Student: The target is an HTH arsR-type domain-containing protein from Dictyobacter kobayashii: MDASQIATLFSMLSDPTRLQVLHALLYAPTGELCVCDLAAGLGRDDTTISHQLRVLRQHKVVAMRKVGRVVYYRLVDEHIRQLLCMGQDHIQEEHVSGGTLDREVLQ

The starting minibinder, 66 residues long, is: PIKTVEDVIEYMEENGSSFYLIERRIEQEGPKSLEELRKLLEELEKKFRSESYLERIKEILKIINQ

Where do they meet?

Tutor: Every structure and mutation effect here is inferred by computation, not measured. On binder helix 2, Ser17, Tyr20 and Leu21 cover a patch around target Ala24 and Tyr27. Binder Arg25 and Gln28 hydrogen-bond to the backbone of target Ala40 and Leu42, where a helix ends. The binder's Phe48–Ser50 loop lies against target Asp37, and binder helix 4 rests on target Pro29.

Student: Could Ser17→Gln, Ser18→Asn, Tyr20→Trp and Leu44→Phe give the binder a tighter hold?

Tutor: No, the predicted hold is far looser. Binder Tyr20 originally fits against target His23, Ala24 and Tyr27, but this candidate has no reliable placement. All four side chains grow, so crowding is possible. The start remains the parent sequence, our best so far.

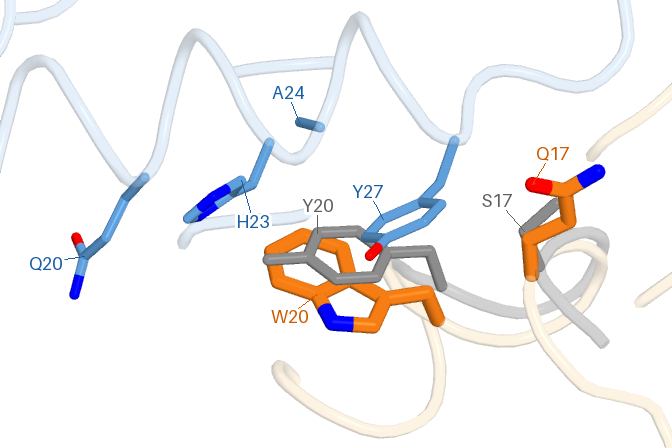
Tyr20→Trp and Ser17→Gln near target Gln20, His23, Ala24 and Tyr27, with old side chains gray, new ones orange and target residues blue. Each close-up shows one of several predicted models, with close polar atoms joined by dashes; the discussion ignores those that don't recur across predictions.

Student: What does Gly30→Lys do to binding?

Tutor: Improvement, as predicted. Neither residue in this binder loop keeps in contact with the target, so the contacts don't explain it. Lys30 joins the parent sequence.

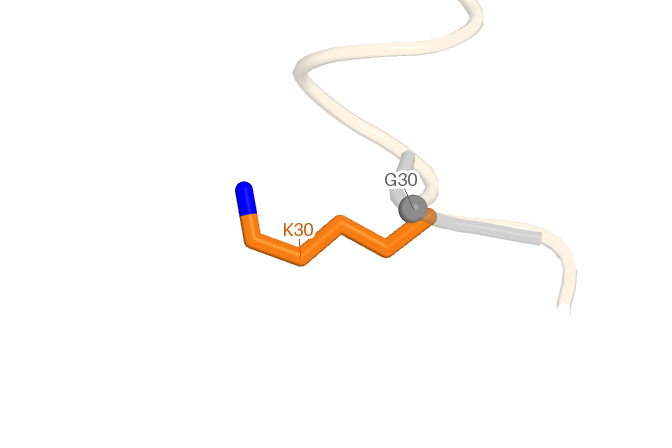
Gly30→Lys, with no target residue near enough to draw.

Student: Do Leu21→Ile, Leu44→Ala and Arg49→Met sacrifice binding strength?

Tutor: Yes, much of the predicted strength goes. In the parent sequence, Leu21 touches target Ala24, Gly41 and Leu42, while binder Arg49 lies along target Cys34, Cys36 and Val70. No convincing complex emerges, and no single mutation can be blamed.

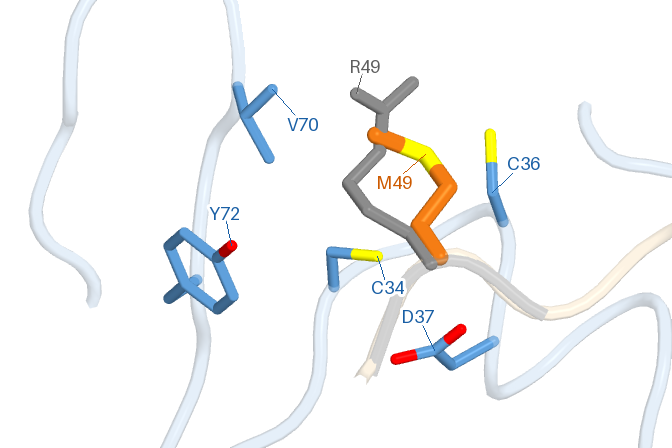
Arg49→Met beside target Cys34, Cys36, Asp37 and Val70.

Student: Do Tyr20→Pro, Leu21→Lys, Arg25→Lys and Arg49→Lys make the binder stickier?

Tutor: No, it is modelled as far less sticky, with no settled position. Four contacting residues change together. Proline may distort binder helix 2, and Lys21 would bring charge to a largely nonpolar patch.

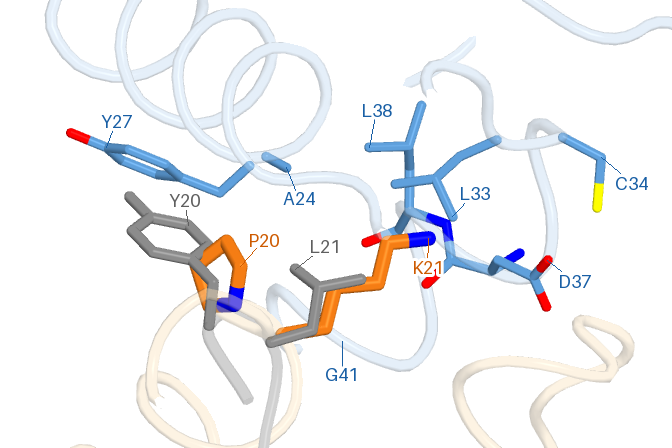
Leu21→Lys and Tyr20→Pro, overlaid on the parent sequence's pose near target Ala24, Tyr27, Leu33 and Gly41.

Student: Arg24→Glu, Phe48→Ala and Ser50→Asn: keep or toss?

Tutor: Toss; predicted binding worsens sharply, and the docking becomes uncertain. Alanine removes the binder ring that rests on target Asp37 and Gly41. That may matter, but binder Ser50, whose backbone bonds to target Asp37, changes too, as does the peripheral Arg24.

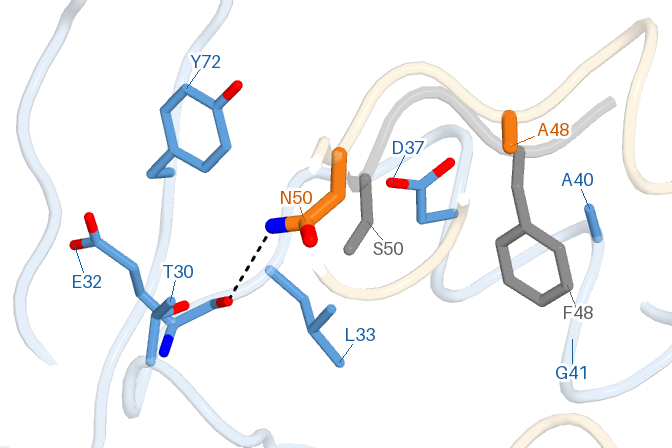
Ser50→Asn and Phe48→Ala near target Leu33, Asp37, Ala40 and Gly41.

Student: Could Asn15→Gln, Arg24→Leu and Gln28→Lys tighten the hold?

Tutor: Yes, a tighter hold is predicted, and all three enter the parent sequence. Where binder Arg24 only grazes the surface, Leu24 settles against target Gln20 and Leu42. Binder Lys28 trades glutamine's hydrogen bond for contact with target Gly43, while position 15 stays off the interface. Better nonpolar packing may contribute.

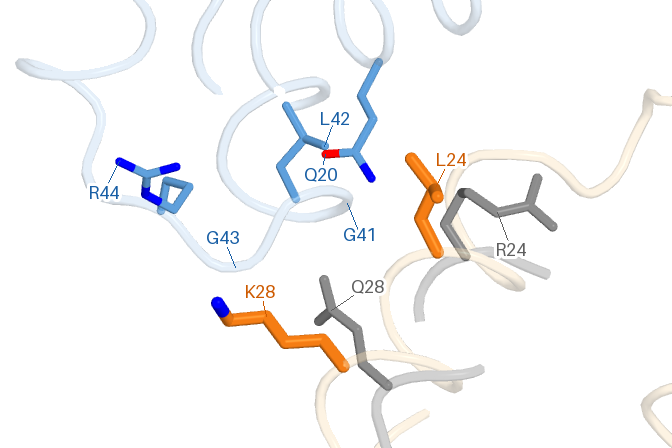
Gln28→Lys and Arg24→Leu beside target Gln20, Leu42 and Gly43.

Student: How would you sum up the effect of Arg25→Leu?

Tutor: Decline, a large one in predicted binding. Binder Arg25 bonds to the backbone of target Ala40 and Gly41 and lies over Gly41 and Gly43; leucine makes no lasting contact. A helix's C-terminal end exposes carbonyl oxygens, which probably suit a long, positive hydrogen-bond donor.

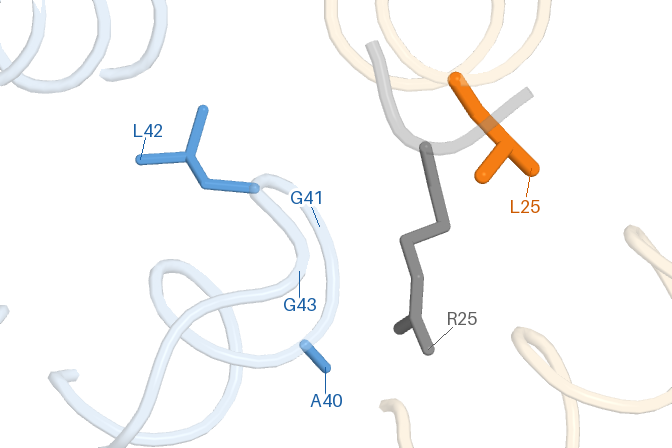
Arg25→Leu beside target Ala40, Gly41, Leu42 and Gly43.

Student: Does going back with Lys28→Gln sacrifice strength?

Tutor: Yes, computed strength drops. Binder Gln28 regains its bond to the backbone of target Leu42, but contact with target Gly43 goes, as does binder Arg25's backbone bond to target Gly41. This isolates a benefit from lysine, perhaps its charge near the helix end.

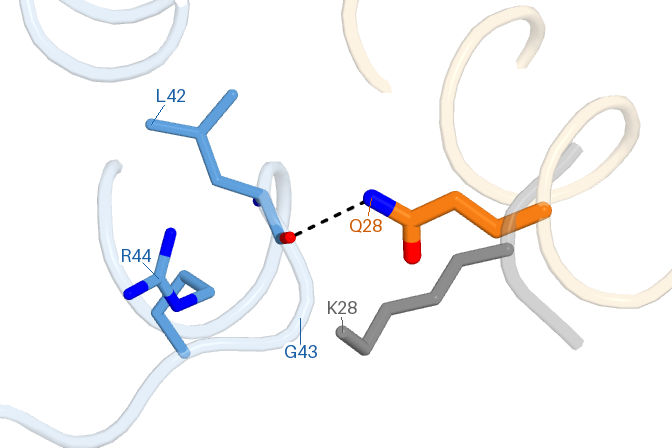
Lys28→Gln beside target Leu42, Gly43 and Arg44.

Student: Is the binder stickier with Ser17→Tyr, Tyr20→Ser, Arg25→Asn and Arg49→Leu?

Tutor: No, it is expected to be much less sticky, and has no dependable pose. Binder Ser20 lacks the ring that meets target Tyr27, and binder Asn25 may be too short to reach target Ala40, though the effects can't be separated.

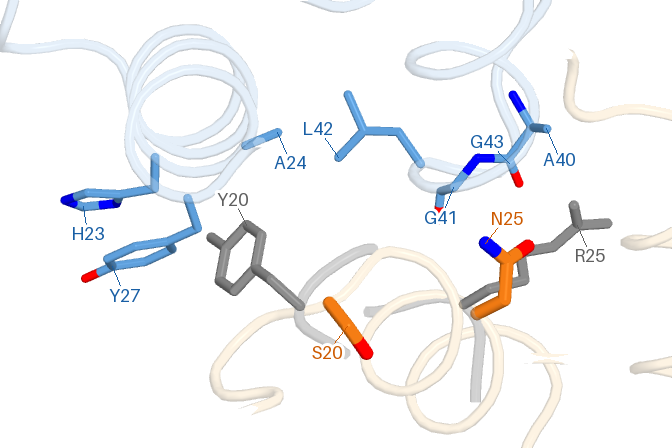
Tyr20→Ser and Arg25→Asn, overlaid on the parent sequence's pose near target His23, Tyr27, Ala40 and Gly41.

Student: Keep or toss Ser17→Leu, Tyr20→Leu, Leu24→Arg and Arg25→Lys?

Tutor: Toss; modelled binding is far worse, with the placement unresolved. The binder gives up the Tyr20 ring and the leucine beside target Gln20 and Leu42. Its Lys25 keeps the charge but may not reproduce arginine's hydrogen bonding.

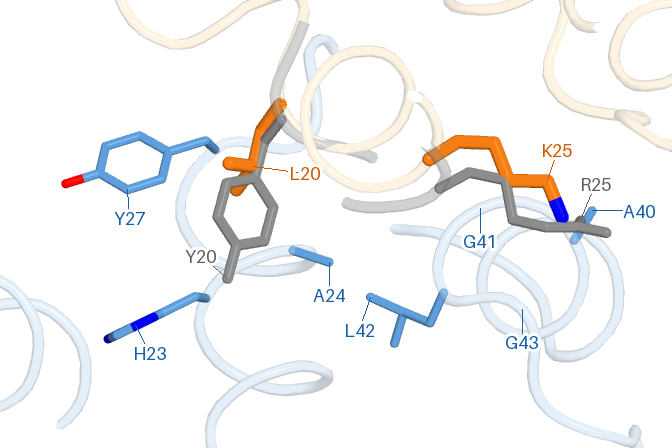
Tyr20→Leu and Arg25→Lys near target His23, Tyr27, Ala40 and Gly41.

Student: Could Lys28→Trp give a tighter hold?

Tutor: No, the computed hold is much looser. Binder Trp28 reaches target Gln20 and Leu42, but binder Leu24 loses target Gln20, and binder Arg25 loses its backbone bond to target Gly41. The bulky, uncharged ring seems to compete with its neighbours.

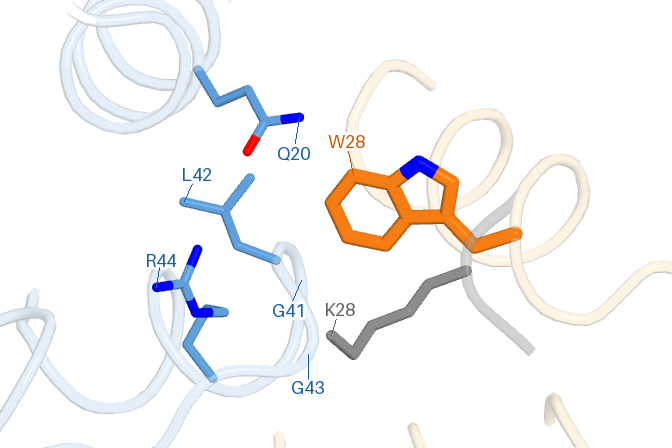
Lys28→Trp beside target Gln20, Gly41, Leu42 and Gly43.

Student: A verdict on Leu21→Ile, Arg25→Asp and Ser52→Asp?

Tutor: Decline, and predicted binding falls steeply, leaving no trustworthy complex. Binder Asp25 would face the target's carbonyl oxygens with a negative charge, and binder Asp52 would sit by nonpolar target Pro29. Either could hurt, as could the branching of binder Ile21.

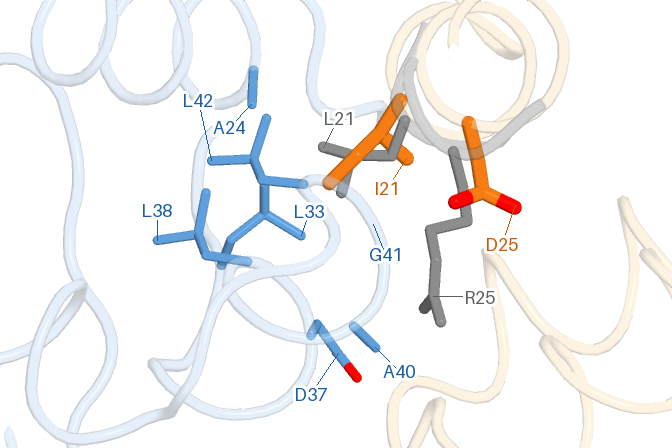
Leu21→Ile and Arg25→Asp near target Ala24, Leu33, Ala40 and Gly41.

Student: Do Arg25→Tyr, Lys28→Arg, Leu44→Lys and Arg56→Gln cost binding strength?

Tutor: Yes, the predicted cost is heavy. Binder Arg28 bonds to the backbone of target Gly41 and Leu42, binder Lys44 bonds to that of target Ala40, and binder Gln56 still touches target Pro29. But binder Tyr25 only brushes target Gly41, so losing Arg25 plausibly outweighs the new bonds.

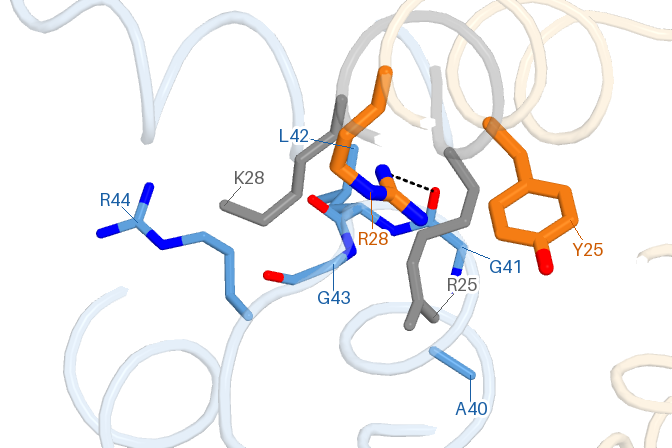
Lys28→Arg and Arg25→Tyr beside target Ala40 through Arg44.

Student: Do Arg25→Glu, Lys47→Met, Arg49→Ile and Ser50→Gly make it stickier?

Tutor: No, far less sticky by prediction, with no clear bound arrangement. The charge beside target Ala40 is reversed, and glycine may loosen the binder loop whose backbone bonds to target Asp37.

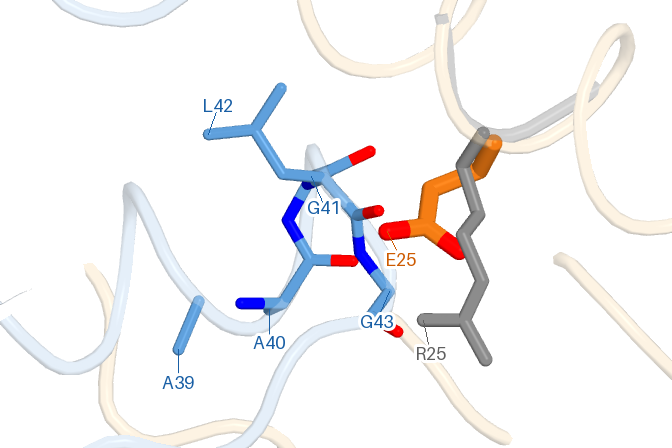
Arg25→Glu, overlaid on the parent sequence's pose beside target Ala39 through Gly43.

Student: Ser17→Glu, Glu27→Lys, Glu43→Lys and Ser52→Ala: keep or toss?

Tutor: Keep; predicted binding improves, and the parent sequence takes all four. Binder positions 17 and 52 still touch target Tyr27 and Pro29, respectively, and neither new lysine makes steady contact. Meanwhile, binder Lys28 gains hydrogen bonds to the backbone of target Leu42 and Gly43. Those may help, and alanine may suit the proline ring, but no mutation is isolated.

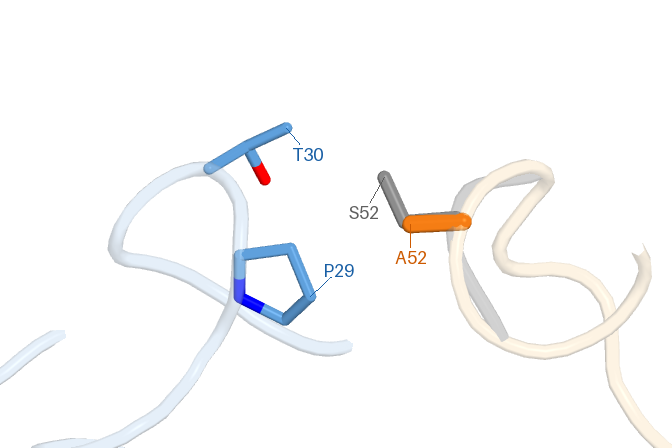
Ser52→Ala beside target Pro29 and Thr30.

Student: Could Tyr20→Leu, Leu24→His, Lys28→His and Ser50→Thr tighten the hold?

Tutor: No, the modelled hold is far looser. Binder His24 adds hydrogen bonds to target Gln20 and Gly41, and binder Thr50 adds one to target Asp37. However, binder Leu20 misses target Ala24, and binder His28 loses lysine's bonds to the helix end. Those losses apparently matter more.

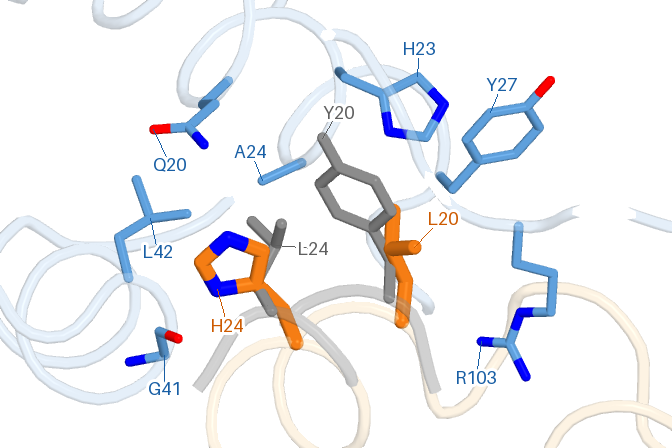
Tyr20→Leu and Leu24→His near target Gln20, His23, Ala24, Tyr27 and Leu42.

Student: Which design comes out best?

Tutor: The one combining Asn15→Gln, Ser17→Glu, Arg24→Leu, Glu27→Lys, Gln28→Lys, Gly30→Lys, Glu43→Lys and Ser52→Ala. It is predicted to bind far better than the start, with a confidently modelled interface: PIKTVEDVIEYMEEQGESFYLIELRIKKEKPKSLEELRKLLEKLEKKFRSEAYLERIKEILKIINQ

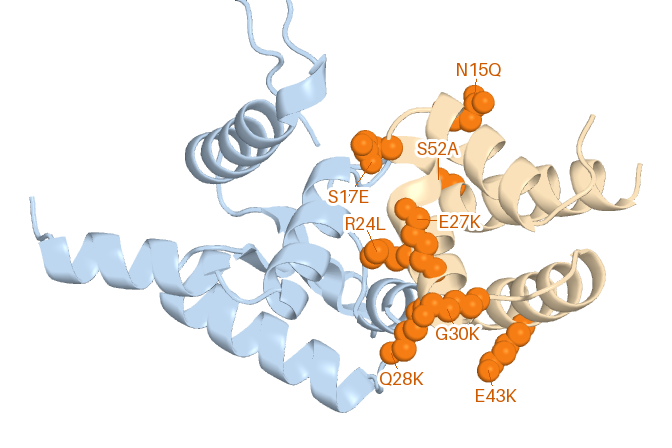
The whole final complex, with the target pale blue, the binder pale orange and side chains that differ from the start as orange spheres.

Student: So what does this target want from a binder?

Tutor: The predictions most clearly favor long, positive hydrogen-bond donors at the target's Ala40–Gly43 helix end: single mutations support both binder Arg25 and Lys28. Evidence elsewhere comes from contacts and grouped mutations. It favors an aromatic Tyr20 and nonpolar Leu21 on the binder against target Ala24, and binder Leu24 against target Gln20 and Leu42. The best design also keeps its Phe48–Arg49–Ser50 loop on target Asp37, and its Ala52, Tyr53 and Arg56 around target Pro29.

The predictions argue against replacing binder Arg25, putting glutamine or a bulky ring at binder position 28, or trading established contacts for extra hydrogen bonds elsewhere.